Mutating a minibinder against a chitinase-like protein

The target is the acidic mammalian chitinase-like protein of Sinocyclocheilus anshuiensis, or possibly one domain of it.

Target sequence: MTMQDFAMRYWRNQGAPVEKLRMGFATYGRTFRLASAASGVGASASGPGSAGKYTREPGFWSYYEVCTFLQGTTVQWIDDQKVPYASKGQDWVGFDTKESFETKVNYLKENKFGGAFVWTLDLDDFTGQFCGQGTYPLIGHLPHF

Starting binder: QPPPFFDARRLRRLNLSNLPPELREIIIIARRLLSAGRPRARRARLSNGITVYVEIIPIDGRRLRLGLVIVDDDGDPVIEPPV

Folding the sequences together gives this model.
């Protein structure tokens, strides 16, 4: 059970009508600096990951910055309930893909939630220059488009 | 490859010709918000009948972020970063 699923169940159990609940869709990754060379399950983080070249905030990268990082790495799935992640050296990033967006969309449809919130349009690959997936590949995957 | 620095100029010059119609409408709404200066957020009904809230979020003296909420009804929006 993902943190998103737990949060949605919590609000539903508190009596919120499902049509008022909105599912979150991230067009960015969360980054961490690993404490040691070990990068597997249970690895400790020493702090936020380095700021991305374009977004310039420690601890997160736009989706288009994630795509650059993924060159030469393999996306990992530790747990079927977790979002994708990757690591290279001491840099670790958890993020979403078109595939994880599909999972979230199916969850939204199955539970009849009343909409989506996206953070943010500009963090998707809005030029199509980084990910090789055309313009707005994550947002364009939402069923409302 | 040049960085996709997202600012007012980039927003005005985005190529809309290959976007889904709904996303094109959202970008047009964002452009109108930019021109007006304030308010920085707006509710709008798109041509396909969905309701959106679009927000321009300045993050420094130049860069912008574009927040989006998509709703099936007229409920109040919650614009929060996804977990």
């Amino acid at each position: 059970m993902t943190m998103q699923d737990f949060a949605m169940r919590y609000w539903r159990n508190q009596g919120a009508p499902v049509e008022k609940l909105r599912m979150g869709f991230a067009t960015y990754g969360r980054t961490f600096r690993l404490a040691s060379a070990a990068s597997g399950v249970g690895a400790s983080a020493s702090g936020p990951g380095s700021a991305g070249k374009y977004t310039r905030e420690p601890g997160f990268w736009s989706y288009y910055e994630v795509c650059t990082f993924l060159q030469g790495t393999t996306v990992q799935w530790i747990d079927d309930q977790k979002v994708p992640y990757a690591s290279k050296g001491q840099d670790w990033v958890g993020f979403d893909t078109k595939e994880s967006f599909e999972t979230k969309v199916n969850y939204l449809k199955e539970n009849k939630f009343g909409g989506a919130f996206v953070w943010t349009l500009d963090l998707d690959d809005f030029t199509g220059q980084f990910c090789g997936q055309g313009t707005y590949p994550l947002i364009g995957h939402l069923p409302h488009f | 490859q040049p960085p996709p620095f997202f600012d007012a100029r980039r927003l005005r010059r985005l190529n809309l010709s290959n976007l889904p119609p709904e996303l094109r409408e959202i970008i047009i709404i964002a452009r109108r918000l930019l021109s007006a200066g304030r308010p920085r957020a707006r509710r709008a009904r798109l041509s396909n009948g969905i309701t959106v809230y679009v927000e321009i979020i300045p993050i420094d003296g130049r860069r912008l972020r574009l927040g989006l909420v998509i709703v099936d009804d007229d409920g109040d929006p919650v614009i929060e970063p996804p977990v």

All structures and effects described here are computed predictions, and none has been checked by experiment.

The starting binder is the first template, meaning the best design so far. Its L19 rests on target Y136, L64 grazes target D122, and I70, in the third strand, pairs backbones with target A116 while touching target H144 and F145. How do L19Q, L64I and I70A together alter the interaction? It is predicted to be diminished, so the template stays. Q19 and I64 keep the old contacts, but A70 touches only A116. The shorter side chain may leave a gap beside the target's tail, though the mutations cannot be separated here.

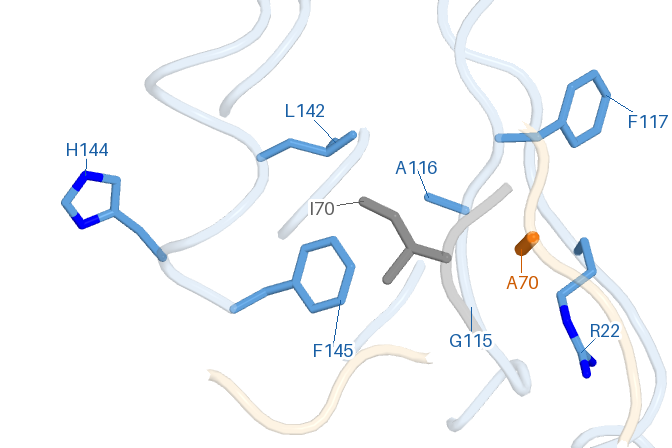
I70A near target A116, H144 and F145, with the old side chain gray, the new one orange and target residues blue. Dashes in these pictures mark polar contacts in a single prediction; the description keeps to bonds found in a majority of the models.

Binder R65 lies across target W119, T120, D122 and L123, while L68 pairs backbones with target V118 and nestles against V118 and L121. Do R65Y and L68N make the binder stick better? No, predicted binding is far worse, and the mutant cannot be placed reliably. Putting a polar amide against greasy side chains is a plausible cause, as is losing the arginine beside acidic D122.

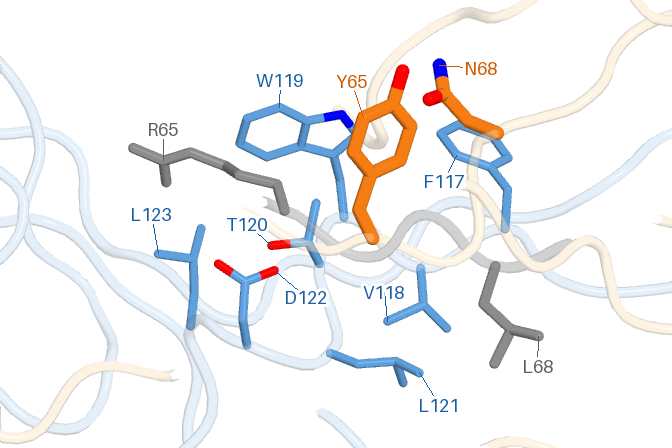
R65Y and L68N, laid onto the template's pose, near target V118, W119, L121 and D122.

Binder P20 only brushes target F145, and V71 leans on target R22. With P20S and V71S, would the binder lose grip? No, its predicted grip tightens, and this mutant becomes the template. S20 makes no lasting contact, whereas S71 hydrogen-bonds to R22 and I70 gains target L142, although a few contacts elsewhere lapse. A hydroxyl probably suits the arginine better than valine does, but either mutation could contribute.

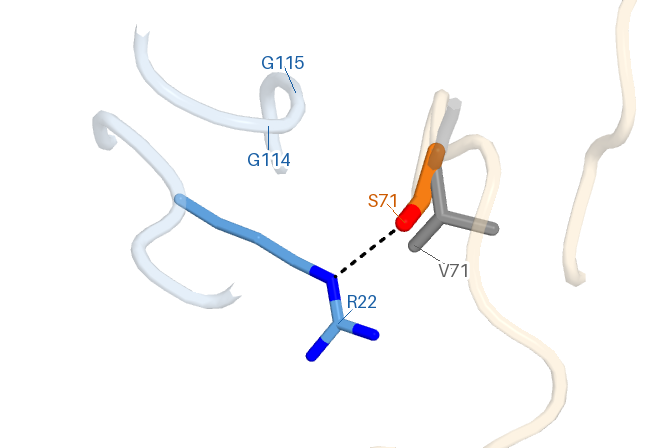
V71S beside target R22, G114 and G115.

Binder G67, in the loop before the third strand, hardly meets target V118 and T120. Does G67P favour binding or disfavour it? The prediction favours it, and P67 joins the template. The proline ring settles against target W119 and T120, and binder D72 gains hydrogen bonds to target G114 and H144, though some other contacts fade. Proline likely adds nonpolar surface and stiffens a flexible stretch between the paired residues L66 and L68.

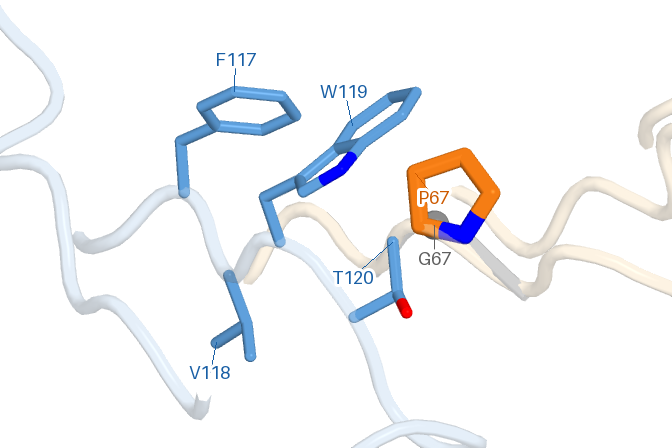
G67P beside target F117, V118, W119 and T120.

Binder L23, in the second helix, contacts target Y136 and I139. L66 lies against target L121 and bonds through its backbone to L121 and D122, and I70 now touches target L142 and F145. What do L23Y, L66D and I70N do to the interaction? It is predicted to be greatly diminished, with no dependable arrangement of the complex. Each mutation brings a polar group to a hydrophobic contact, and D66 may also repel D122, so any could be responsible.

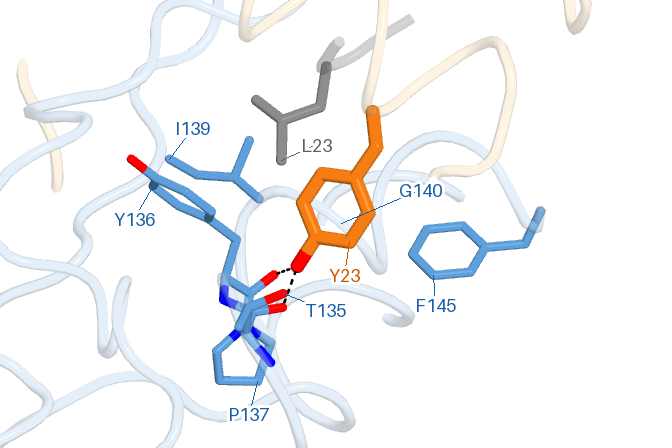
L23Y near target Y136, I139 and F145.

Binder F6 sits against target D122 and F126, and I50, in the second strand, against target H144. Does the mutant with F6I and I50D stick better? No, predicted binding stays roughly where it was, and neither is kept. I6 holds the same partners, suggesting that a ring is unnecessary. D50 touches H144 and F145 and bonds to the F145 backbone, but binder N48 and D72 lose their bonds to H144, perhaps cancelling any gain.

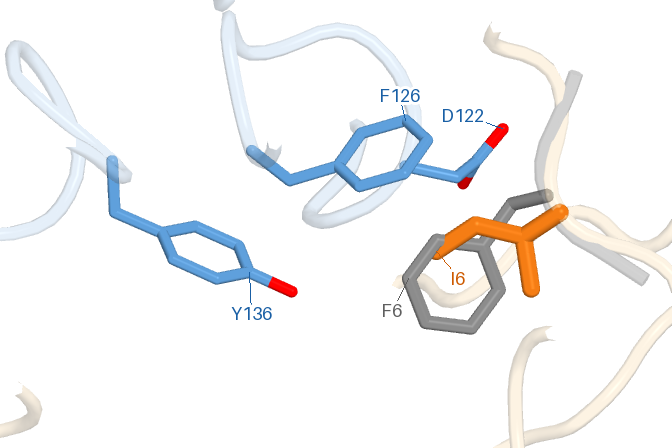
F6I near target D122, F126 and Y136.

Binder F5 now just skims target F126, while L23 still rests on target Y136 and I139. Would F5A with L23R loosen the grip? Yes, the modelled grip loosens greatly. The binder shifts, A5 has no steady partner, and R23 merely grazes target G140. Binder L19, E22 and I26 also let go of target Y136 and F145. A charge in place of leucine on this nonpolar patch seems the likelier culprit, since F5 had little contact to lose.

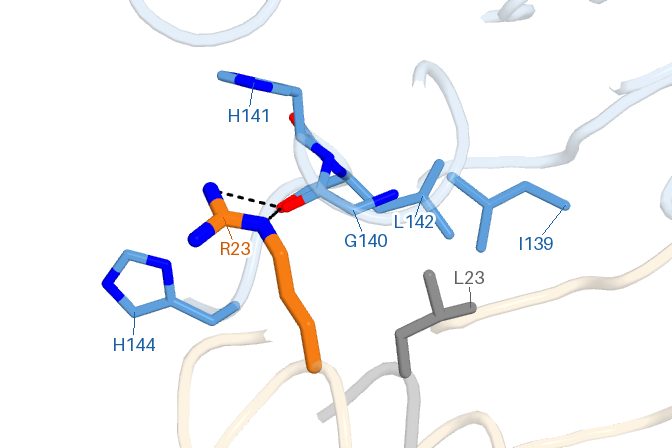
L23R, with the old binder laid onto the new pose, near target I139, G140 and L142.

The binder's last residue, V83, has no lasting contact with the target. Is V83P favourable or unfavourable? Neither, the prediction suggests, so valine stays. The backbone of P83 bonds to target Y28 and R30, and binder V78 gains contacts with target W11, L21 and R22. These new contacts do not explain the unchanged outcome.

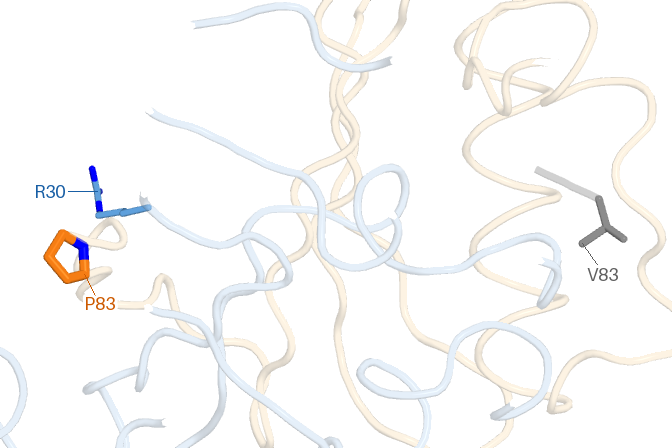
V83P, with the old binder laid onto the new pose, near target R30.

Binder I50 touches target H144, and I70 lies by target A116, L142 and F145. How do I50T and I70D affect the interaction? The prediction is a large loss, and the mutant finds no trustworthy placement. Because position 50 has already tolerated aspartate, suspicion falls on D70, which would bury a charge among nonpolar side chains.

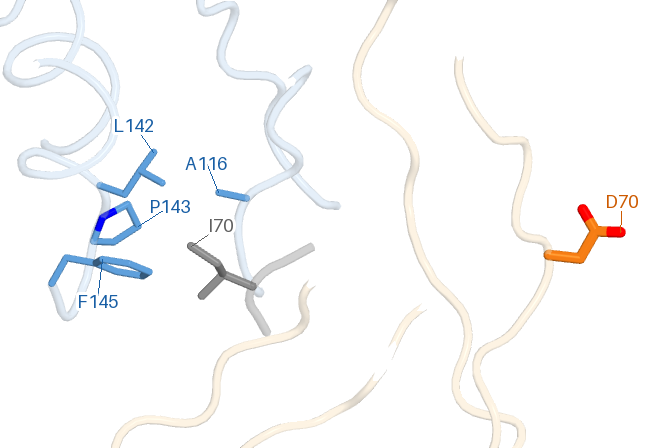
I70D, laid onto the template's pose, near target A116, L142 and F145.

Binder F6 contacts target D122 and F126, while D72 pairs backbones with target G114 and hydrogen-bonds to target H144. Do F6L and D72N help the binder stick? No, predicted binding is about the same, and the template is unchanged. L6 keeps both partners, and N72 keeps the backbone pairing but drops the bond to H144. That bond, and the negative charge, appear dispensable.

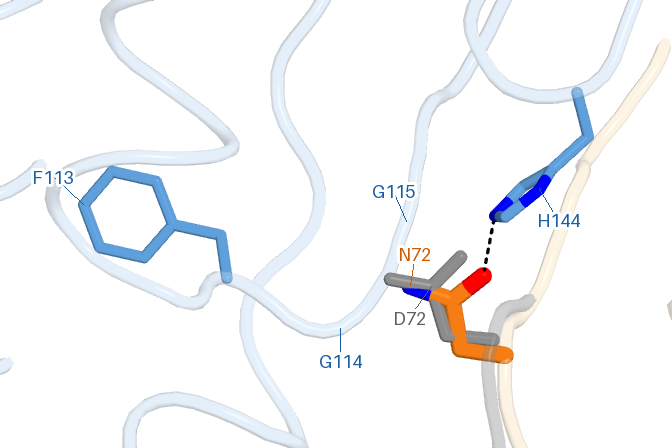
D72N beside target F113, G114 and H144.

Binder R9, in the first helix, has no steady partner, unlike F6 on target D122 and F126 and I50 on target H144. If F6M, R9E and I50L were made, would the grip slacken? No, it is expected to stay much the same, and none is adopted. M6 preserves the old contacts, E9 stays clear of the target, and L50 adds target F145. Reversing a charge away from the interface, and trading one greasy residue for another at these sites, seem to matter little.

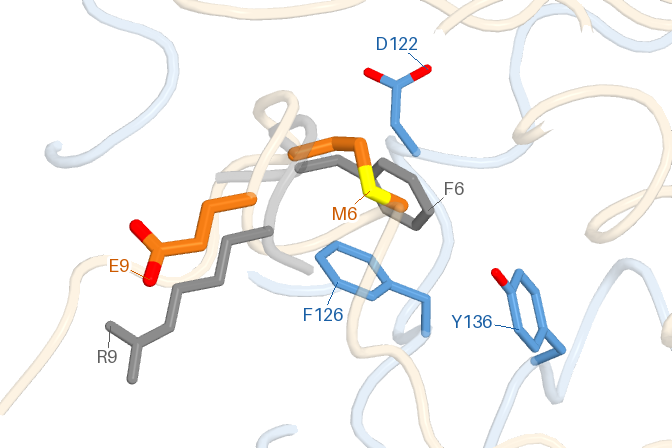
F6M and R9E near target D122, F126 and Y136.

Binder F6 meets target D122 and F126, L66 meets target L121 and D122, and D72 meets target G114 and H144. Do F6L, L66F and D72K favour binding? They seem neutral in the prediction, so the template stands. L6 keeps its partners, and F66 retains its backbone bonds while lying against L121 and D122. K72 still pairs with G114 and reaches target F113 and F145, while binder L19, E22 and I26 lose contacts. Position 72 probably works mainly through its backbone, since even the opposite charge is accepted.

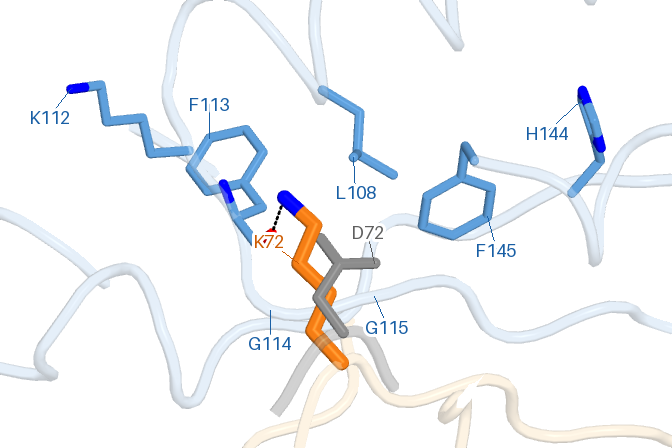
D72K near target F113, G114, H144 and F145.

Binder L23 rests on target Y136 and I139, P67 on target W119 and T120, and I70 on target L142 and F145. How do L23F, P67S and I70F change the interaction? It is predicted to be sharply diminished. F23 keeps only I139, S67 makes just glancing contacts, and F70 touches target V118 in place of L142 and F145. Binder E22 and I26 lose F145 too. The rings may be too bulky despite being hydrophobic, but the helpful proline is also gone, so the blame cannot be assigned.

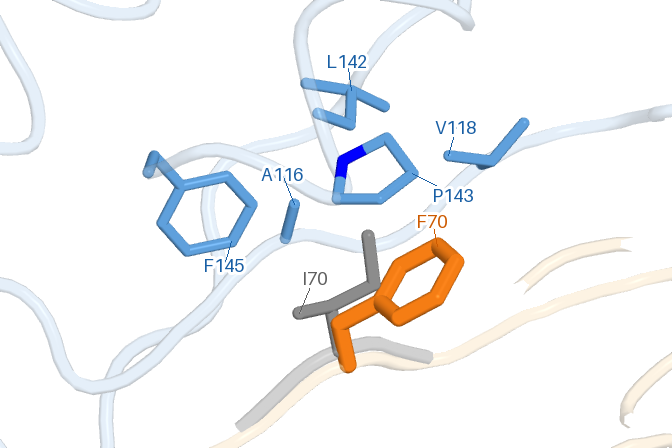
I70F near target A116, V118, L142 and F145.

Binder L64, in a loop, scarcely reaches target D122. Does L64I alone make the binder stick better? No, predicted binding stays about level, and leucine remains. I64 is just as peripheral. This suggests that the first mutant's loss came from L19Q or I70A.

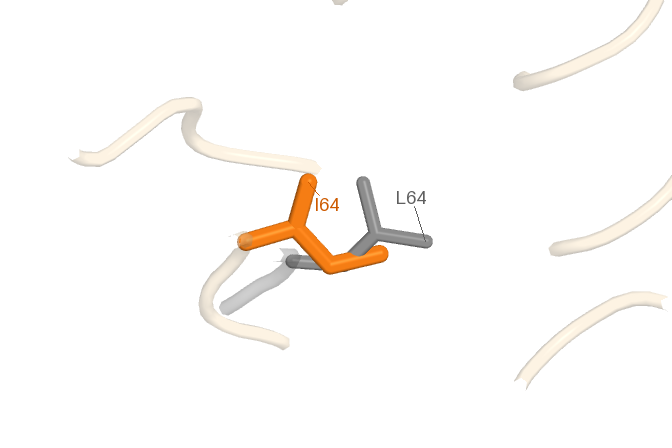
L64I, with no target residue close enough to be drawn.

Binder P3 touches target Y54, I27 grazes target Y136, and L66 holds target L121 and D122. Would P3I, I27P and L66Q cost the binder its grip? Yes, the predicted grip is far looser, and no reliable complex emerges. Proline may break the second helix, and glutamine offers L121 a poorer nonpolar partner than leucine or phenylalanine. An effect of P3I cannot be excluded.

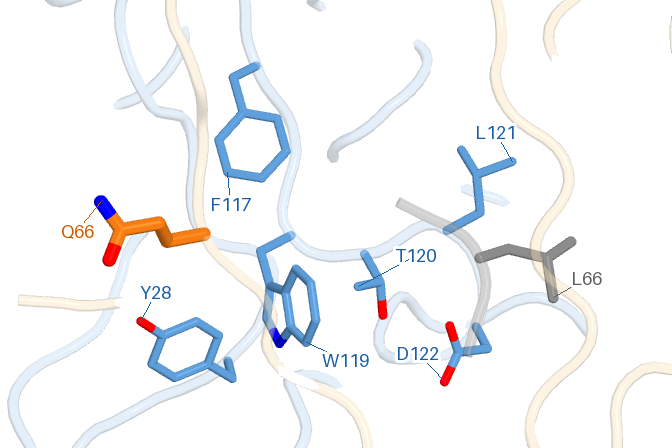
L66Q, laid onto the template's pose, near target W119, T120, L121 and D122.

In the template, L64 and D73 only brush target D122 and R22 respectively, and E80, in the fourth strand, has no steady partner. Do L64I, D73N and E80I favour binding or disfavour it? They are predicted to favour it, and all three enter the template. I64 stays peripheral, while N73 bonds to target R22 and the backbone of target E19. I80 tucks against target M8, W11 and R22 and pairs backbones with target R22 and G24, and binder V78 joins in alongside. A greasy, strand-favouring residue plausibly anchors this pairing. L64I was neutral alone, so the gain probably comes from D73N, E80I or both.

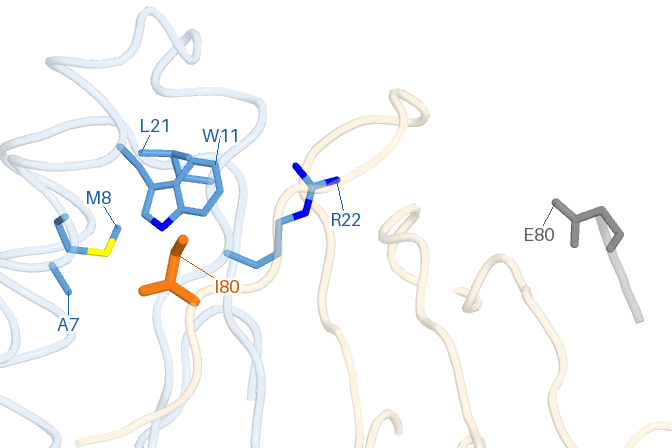
E80I, with the old binder laid onto the new pose, near target M8, W11 and R22.

Binder L14 skims target F126 and Y136, L66 lies on target L121, and L68 sits against target V118 and L121. What do L14F, L66M and L68K do to the interaction? It is expected to be greatly diminished, and the binder has no credible position on the target. Methionine is a mild replacement, so the likeliest cause is a lysine charge in the hydrophobic site that L68 fills, though this mutant does not isolate it.

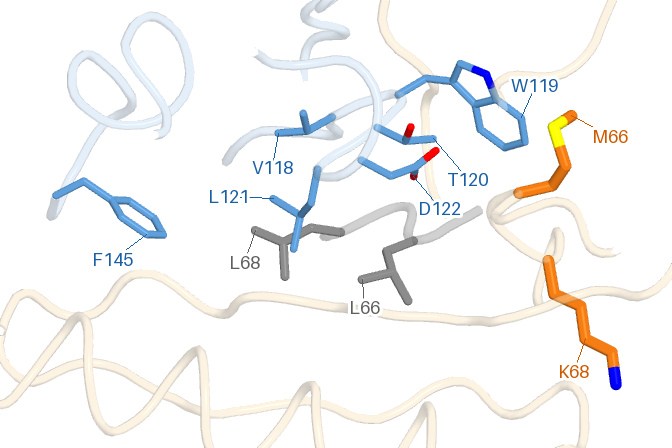
L68K and L66M, laid onto the template's pose, near target V118, W119 and L121.

Binder V78 touches target W11, K20 and L21 and pairs backbones with K20 and R22, while I79 contacts target R22 and F117. Do V78E and I79V make the binder stick better? No, predicted binding is worse, and both are dropped. E78 keeps the backbone bonds and L21 but loses side-chain contact with W11 and K20, and V79 no longer reaches R22. Strand pairing alone seems insufficient without well-fitting nonpolar side chains.

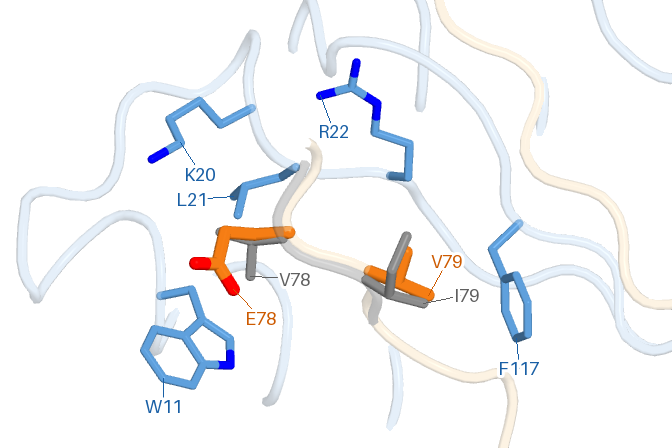
V78E and I79V near target W11, K20, L21, R22 and F117.

The best design overall carries P20S, L64I, G67P, S71 from V71S, D73N and E80I. It has a confidently modelled interface and is predicted to bind far better than the starting binder.

Final binder: QPPPFFDARRLRRLNLSNLSPELREIIIIARRLLSAGRPRARRARLSNGITVYVEIIPIDGRRIRLPLVISDNDGDPVIIPPV

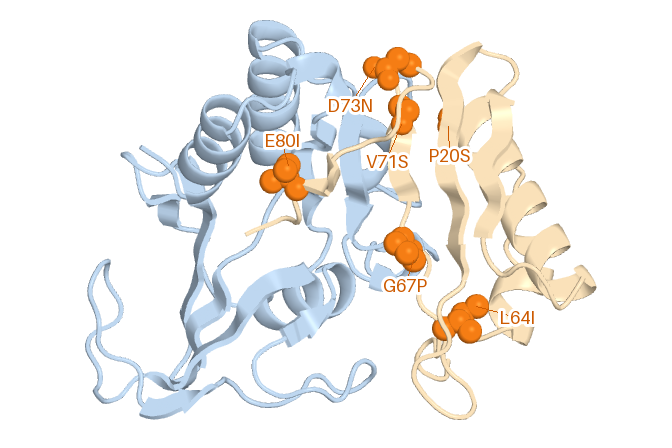
The whole final complex, with the target pale blue, the binder pale orange and the side chains that differ from the start as orange spheres.

The predictions favour a binder that pairs backbones with two stretches of this target, G114 to L121 and K20 to G24, and supports that pairing with hydrophobic side chains. Along the first, they favour leucine or phenylalanine at binder position 66, proline at 67 against target W119, leucine at 68 against target V118 and L121, and isoleucine at 70 against target L142 and F145. Along the second, they favour valine at 78 and isoleucine at 79 and 80, covering target M8, W11, L21 and F117. Serine at 71 and asparagine at 73 supply hydrogen bonds to target R22, leucine at 23 suits target Y136 and I139, and arginine at 65 forms a salt bridge with target D122.

Binder position 6 accepts several hydrophobic residues, and positions 9, 50, 64, 72 and 83 tolerate some change without predicted gain. The predictions argue against polar or charged residues at 23, 66, 68, 70 and 78, aromatic rings at 23 and 70, alanine at 70 and proline within the second helix, although each of these warnings comes from mutants carrying more than one mutation.